The target is a YdgH/BhsA/McbA-like domain containing protein from Serratia marcescens, and the binder is an antibody Fv.

Target sequence: MKFKVILITLGLFSASAFSAQEITRSEIHQYNKTGNVSISSFRGSFDGALNELRNKVSNKGGEYYRVSSLATSGDSSHWSGTAVIYEKK

Starting design: VH: EVKLLESGPGLVAPSESLSITCTISGFSLTSHGVSWIRQPPGKGLEWLGVIKSSGSTDFNSLFKSRLSITRDNSKSQVFLEMDSLQTDDTAMYYCAKLKSVIYFDYWGQGTSVTVSS VL: EIVMTQSPKFMSTSIGDRVNITCKATQNVEIFLTWYQQKPGQSPQALIFLATNRATGVPARFTGSGSGTDFTLTINNVKSEDLADYFCLQLDNLPPTFGSGTKLEIK

Here is the predicted structure of the unmutated complex.
Amino acid sequence: MKFKVILITLGLFSASAFSAQEITRSEIHQYNKTGNVSISSFRGSFDGALNELRNKVSNKGGEYYRVSSLATSGDSSHWSGTAVIYEKK
Amino acid sequence: EVKLLESGPGLVAPSESLSITCTISGFSLTSHGVSWIRQPPGKGLEWLGVIKSSGSTDFNSLFKSRLSITRDNSKSQVFLEMDSLQTDDTAMYYCAKLKSVIYFDYWGQGTSVTVSS
Amino acid sequence: EIVMTQSPKFMSTSIGDRVNITCKATQNVEIFLTWYQQKPGQSPQALIFLATNRATGVPARFTGSGSGTDFTLTINNVKSEDLADYFCLQLDNLPPTFGSGTKLEIK
């Protein structure tokens, strides 16, 4: 089968399964800035902090983002940072 | 435990092709991209390209015409193919795990490739 | 392509000293600067990512600072195991580019 049904289903799953996608500076010219999100004293790992920023972007309906700051105090497990939200032009 | 291990031919004749396999464990190729980076003797590091978690690739434009990067997710392997090698392609070749789009957090031990007749 | 220039190229220091290694980018790379250590015969290992954050297991005597185009790796209380080459990496723009390197020797 070639199978229009399968392709349509995959397309729907792609659209419905989106998670905000991180982009590089070399890609920014293809996008418009639409907002930002931040975390403050987020307790967890670096991966947890990245996921929290991505989740906040997704919760605002953002499809694309770029981390603009993300740091902790020394060996602290409390992260603060910001991400910029983008949409395709 | 995250590990990467390169396996390559060691010695390649000029104008021949290079094939290197990166075998990974401790993470999934569908979760993190893998980059290829080389280090010529006594010189700095050169990024060759990446296969991203999506399966899409990006290449350094200096090498793009000669490079192919593919993977087998079920075998946890990434493959580097490079054509038309010359003596200045002699280097240590590394695969490295891409952490987000931020940096390479784990590197393989590298495999030495010498291009010589 | 963004050129990353490191200084100094070579440094000889004594145990207990403080060492500064700089990395300058030809374009703004914001905070997307990583410092690597490569000990003789080994592959690179991350020290500092996002300009200031120590990688897991890296001693507190390694610190990173800077943003934009000027970055510094500081090694306080140098130890004999710090004998290595040090490289910066920018991964803000493709292609990712590495600094020219700094060879640190211990007297």

The site on the target combines a loop (E22, I23, T24), helical residues (R25, S26, F46, D47, L50) and strands (R66 through T72, and W79). Numbering is sequential along each chain, and antibody residues are marked heavy-chain or light-chain. All structures and binding effects here are computed rather than measured, and they may be mistaken. Each step modifies the best design so far, called the parent.

Q: What happens when light-chain F32Q and R54N are made together?

A: The pair is predicted to be deleterious, so the parent stays. Light-chain F32, in CDR-L1, rests against target R66, while light-chain R54, in CDR-L2, only grazes target G74. Losing an aromatic ring beside an arginine could be costly, but the variant cannot be placed reliably and the two substitutions cannot be separated.

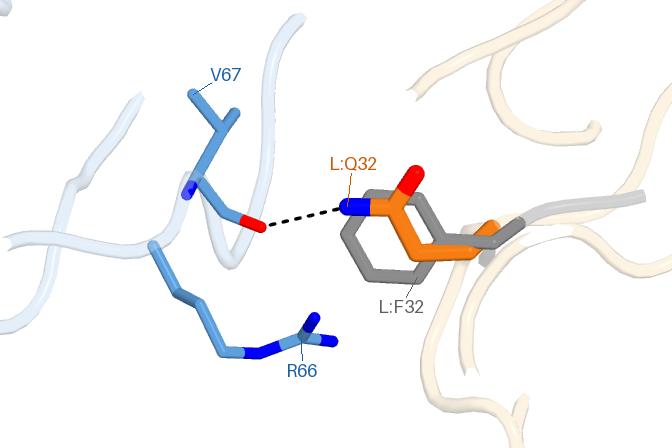
Light-chain F32Q is shown with the old side chain in gray, the new one in orange, and target R66 and V67 in blue. The close-ups each come from a single predicted structure, whose polar contacts are dashed; the discussion ignores those that don't recur across predictions.

Q: How about light-chain F49Y with D92N?

A: This variant is predicted to bind worse and is dropped. Light-chain F49, a framework residue, lies against target F46. Light-chain D92, in CDR-L3, forms salt bridges with target R25 and R66, as well as a backbone hydrogen bond with R25. Asparagine lacks the charge for those bridges, although the new hydroxyl at 49 may also matter, and the variant's contacts are uncertain.

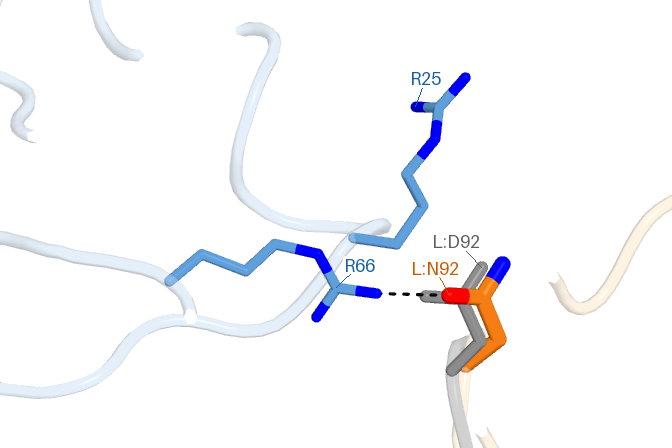
Light-chain D92N is shown with target R25 and R66.

Q: Light-chain F32 sits beside an arginine, so what does F32D do?

A: It gives a predicted loss, and phenylalanine stays. Aspartate could in principle pair with target R66, but no dependable arrangement of the complex emerges. A broad ring probably suits this spot better than a short acid does.

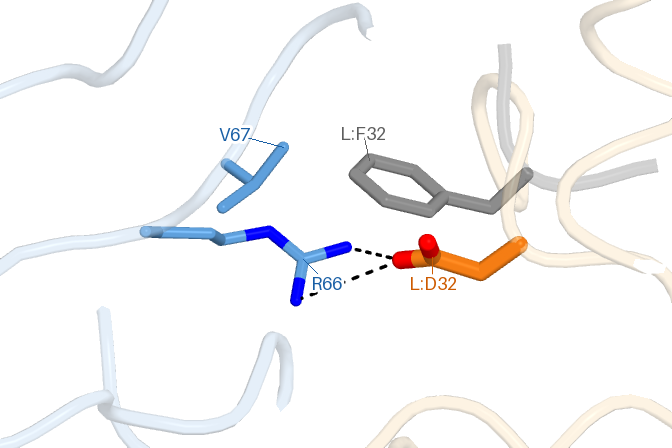
Light-chain F32D is shown beside target R66 and V67.

Q: What if CDR-L3 takes light-chain D92Q and N93Q?

A: The change is predicted to be damaging and is not kept. In the parent, light-chain D92 pairs with target R25 and R66, while light-chain N93 leans on R25 and hydrogen bonds to the backbone of target S26. The new contacts are unresolved, but removal of the negative charge is again a plausible cause.

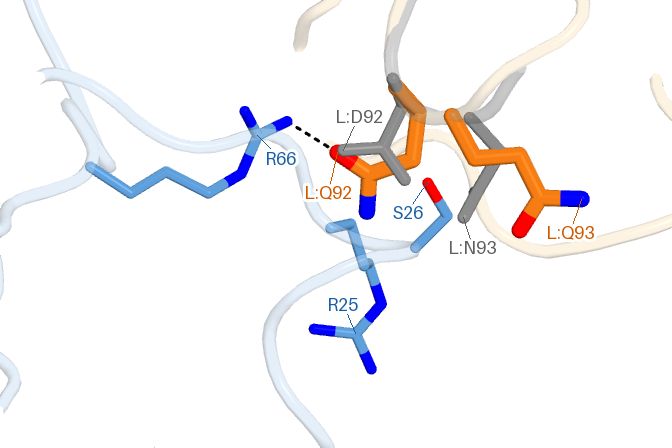
Light-chain D92Q and N93Q appear with target R25, S26 and R66.

Q: How does heavy-chain V101L fare alongside light-chain N93S?

A: The combination is predicted to be beneficial and becomes the parent. In CDR-H3, valine touches target E22 and T24, whereas leucine touches E22 and I23. Light-chain S93 gives up the asparagine's hydrogen bond and only brushes target R25 and S26. The longer hydrophobic side chain may fit the target loop better, though neither substitution is tested alone.

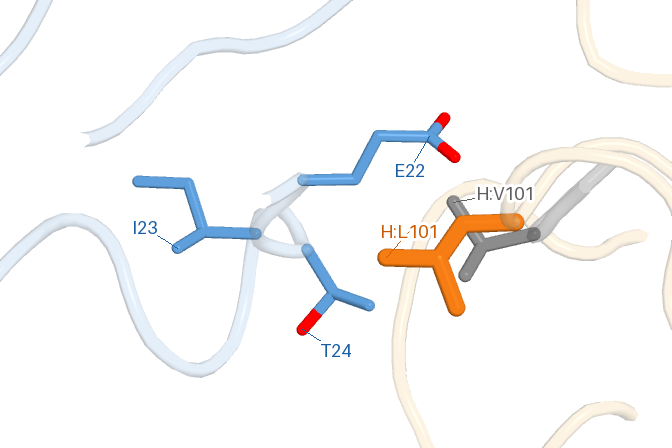
Heavy-chain V101L is shown with target E22, I23 and T24.

Q: One residue along, what is the effect of heavy-chain I102P?

A: The predicted loss is large, and isoleucine is retained. Heavy-chain I102 makes hydrophobic contact with target L50. Proline has less reach and restricts the backbone, so it may distort CDR-H3, but the modelled complex is too uncertain to show this.

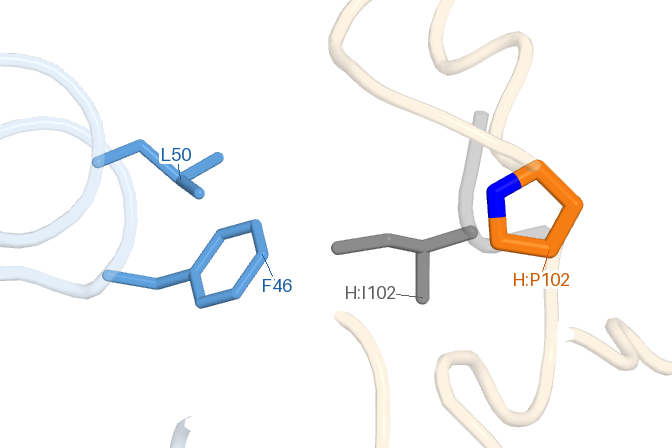
Heavy-chain I102P is shown with target F46 and L50.

Q: With target E22 nearby, what comes of heavy-chain L101R?

A: It is predicted to bind far worse, so leucine stays. Leucine lies against target E22 and I23, while the arginine variant has no trustworthy placement. The position seems to call for nonpolar packing, even with an acid close at hand.

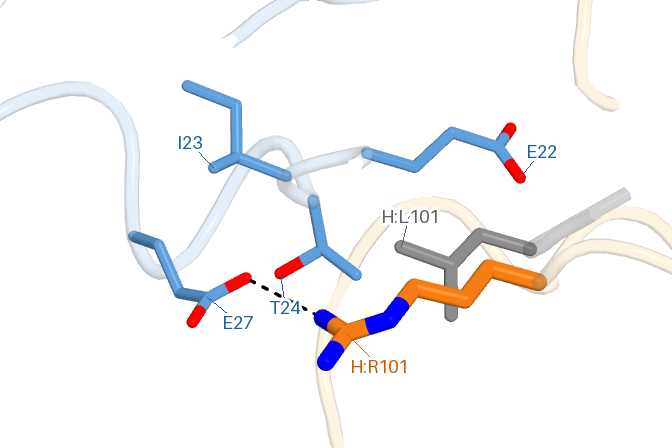
Heavy-chain L101R appears among target E22, I23, T24 and E27.

Q: What does light-chain E30W do in CDR-L1?

A: It is predicted to be neutral, and the parent is unchanged. Glutamate forms salt bridges with target R25 and R66, whereas tryptophan rests on R25. Light-chain D92 also gains a backbone hydrogen bond to target R66, and light-chain N28 loses one to R25. These exchanges may roughly cancel.

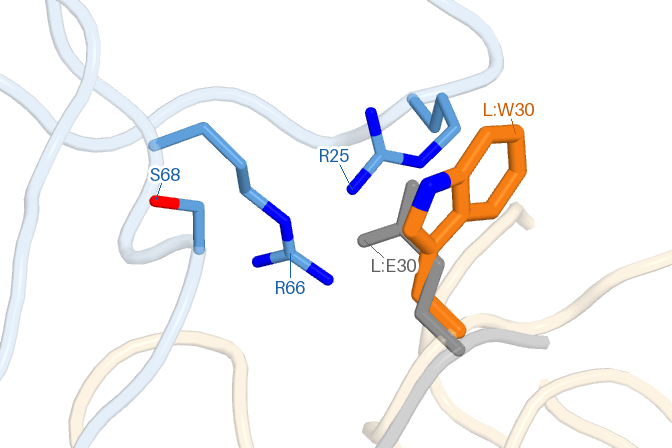
Light-chain E30W is shown with target R25, R66 and S68.

Q: Back in CDR-H3, what follows from heavy-chain K99M?

A: The substitution is predicted to be advantageous and is carried forward. Lysine touches target F46 and forms a salt bridge with D47, while methionine packs against both. Heavy-chain L101 also gains a backbone hydrogen bond to target E22 and contact with T24. Partly burying a lysine beside an aromatic ring may cost more than its salt bridge returns, and methionine offers similar reach without the charge.

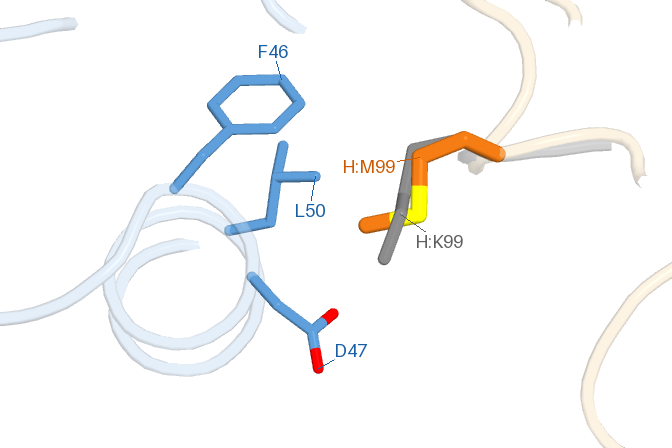
Heavy-chain K99M is shown with target F46, D47 and L50.

Q: On this parent, how does light-chain F32Q do when paired with R54V?

A: The result is a predicted loss, and both are discarded. Light-chain Q32 only skims target R66 and V67, where the ring packs against R66. Light-chain V54 loses the arginine's faint contact with target D75, and light-chain N53 loses its hydrogen bond to the backbone of target T72. Either substitution could contribute.

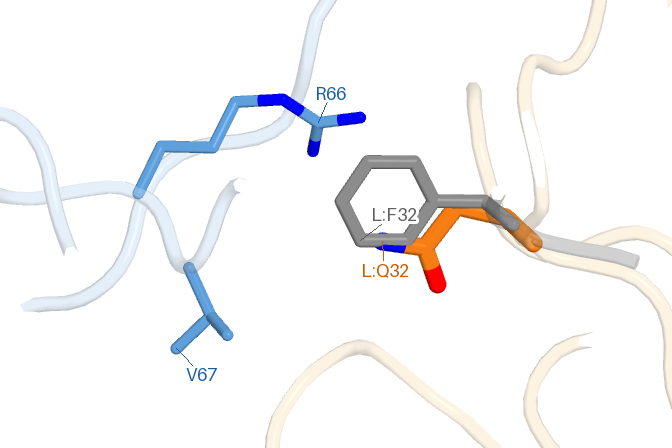
Light-chain F32Q appears next to target R66 and V67.

Q: Suppose both chains take a tyrosine, with heavy-chain H32Y and light-chain F32Y?

A: This design is predicted to bind better and becomes the parent. Light-chain Y32 keeps the ring against target R66 and adds a hydrogen bond to the backbone of V67. In CDR-H1, heavy-chain Y32 just reaches target D47, where histidine has no lasting contact. The added hydrogen bond is an appealing explanation, but the gain belongs to the pair.

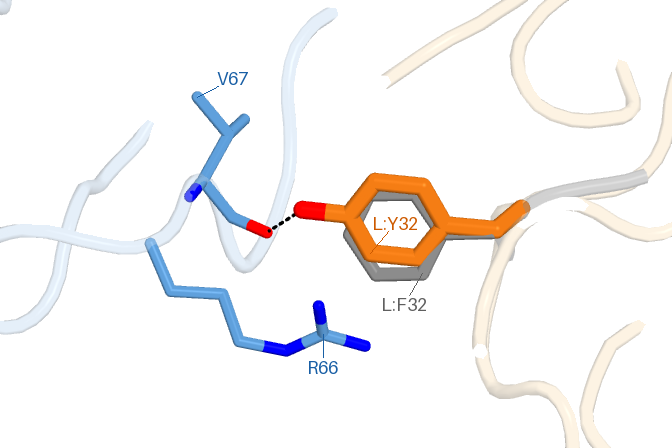
Light-chain F32Y is shown with target R66 and V67.

Q: Threonine also carries a hydroxyl, so what does light-chain Y32T bring?

A: It is predicted to be strongly deleterious, and tyrosine remains. Threonine scarcely reaches target R66 and loses the hydrogen bond to V67. New contacts elsewhere, including heavy-chain M99 and S100 against target L50, do not compensate. The ring probably supplies both a packing surface and the length to deliver the hydroxyl.

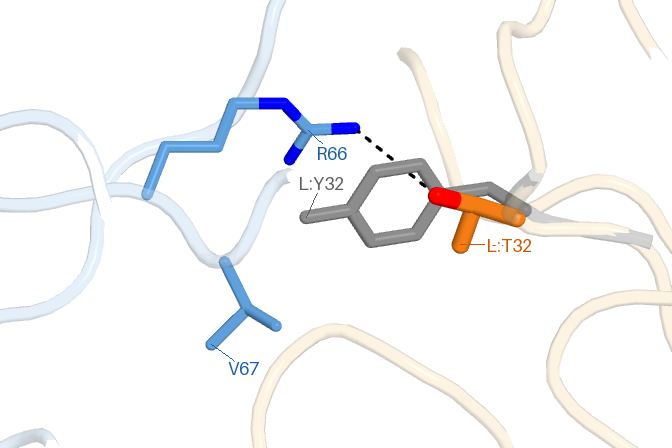
Light-chain Y32T is drawn beside target R66 and V67.

Q: What about light-chain T52V together with D92E?

A: The pair is predicted to be severely damaging and is set aside. Light-chain residue 52, in CDR-L2, grazes target A71 either way. Light-chain E92 keeps the backbone hydrogen bond and packing with target R25 and the salt bridge with R66, but loses the salt bridge with R25. The longer acid may fit poorly between the arginines, although this modest change in contacts does not fully explain so large an effect.

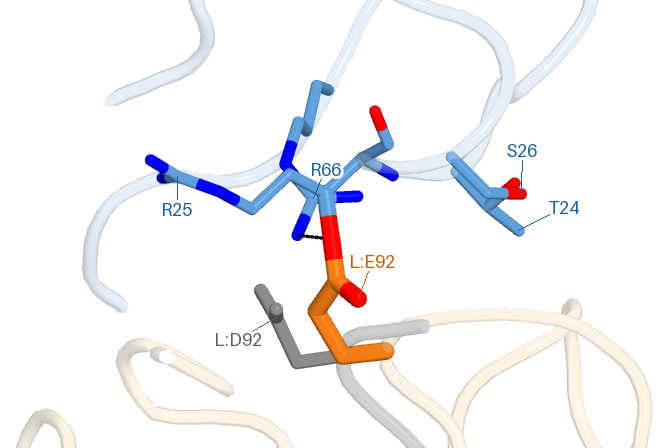
Light-chain D92E is shown with target T24, R25, S26 and R66.

Q: How does the design respond to light-chain L50A?

A: It is predicted to bind worse, so the parent stands. This CDR-L2 leucine lies against target F46, whereas alanine only brushes target L70. Contacts shift in CDR-H3 too: heavy-chain Y103 meets target F46, and heavy-chain S100 replaces I102 against target L50. The smaller side chain likely leaves the hydrophobic patch less well covered.

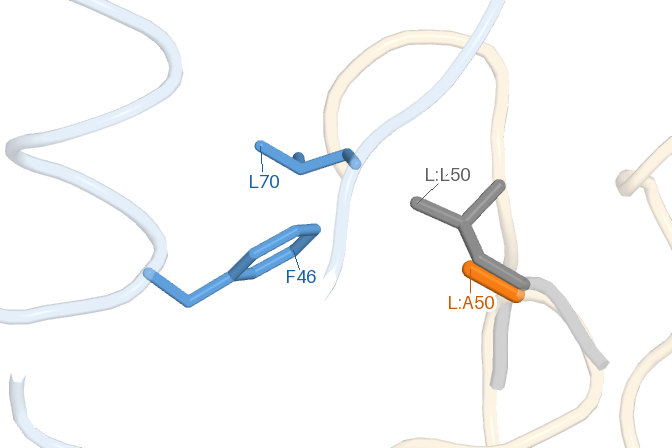
Light-chain L50A is shown with target F46 and L70.

Q: What results from heavy-chain M99L with light-chain E30G?

A: There is a large predicted loss, and neither is kept. Heavy-chain L99 still touches target F46 but no longer D47. Light-chain G30 loses the salt bridges with target R25 and R66 and hardly contacts R25. Heavy-chain I102 gains contact with target F46, yet separate parts of the interface are thinned at once, so the cost cannot be assigned to either.

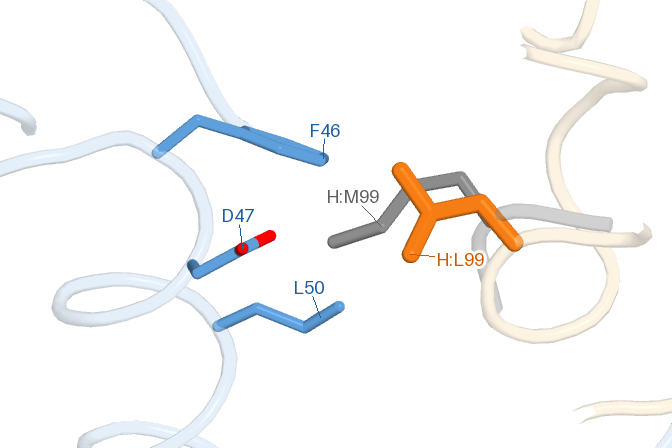
Heavy-chain M99L appears with target F46, D47 and L50.

Q: What does heavy-chain S100G do to CDR-H3?

A: It brings a predicted gain and is kept. Serine hydrogen bonds to target E22, while glycine only grazes E22 and L50. However, heavy-chain Y32 now packs against target D47, and heavy-chain I102 against F46. Glycine's small size and backbone freedom may let these residues settle closer.

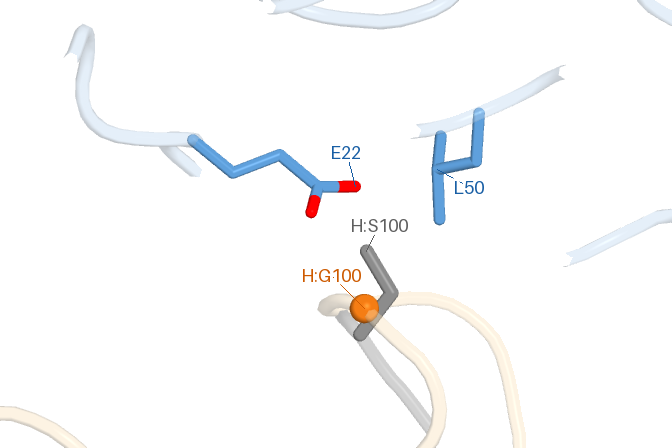
Heavy-chain S100G is shown with target E22 and L50.

That step yields the best design, which is predicted to bind far better than the start. It carries heavy-chain H32Y, K99M, S100G and V101L, with light-chain F32Y and N93S.

Final design: VH: EVKLLESGPGLVAPSESLSITCTISGFSLTSYGVSWIRQPPGKGLEWLGVIKSSGSTDFNSLFKSRLSITRDNSKSQVFLEMDSLQTDDTAMYYCAKLMGLIYFDYWGQGTSVTVSS VL: EIVMTQSPKFMSTSIGDRVNITCKATQNVEIYLTWYQQKPGQSPQALIFLATNRATGVPARFTGSGSGTDFTLTINNVKSEDLADYFCLQLDSLPPTFGSGTKLEIK

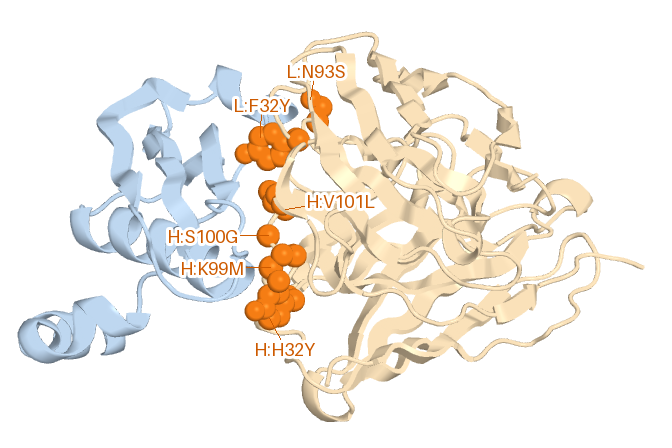
The final complex is shown with the target in pale blue, the binder in pale orange, and the side chains that differ from the start as orange spheres.

Around target F46, D47 and L50, the predictions favor uncharged, mostly hydrophobic cover. Heavy-chain M99, I102 and Y103 and light-chain F49 and L50 supply it, with heavy-chain Y32 hydrogen bonding to D47. They also favor glycine at heavy-chain 100 and a nonpolar residue such as leucine at 101, against the target loop from E22 to T24.

At target R25 and R66, the predictions favor aspartate at light-chain 92, although it is only ever changed alongside another residue, and an aromatic ring at light-chain 32, where tyrosine also reaches the backbone of target V67. Light-chain 30 tolerates glutamate or tryptophan, and light-chain N53 hydrogen bonds to the target backbone at L70 and T72.

The changes to avoid, by these predictions, are proline at heavy-chain 102, a positive charge at heavy-chain 99 or 101, loss of the ring at light-chain 32, and trimming light-chain L50 to alanine. An opposite charge nearby on the target is not reason enough to give up a side chain that packs well.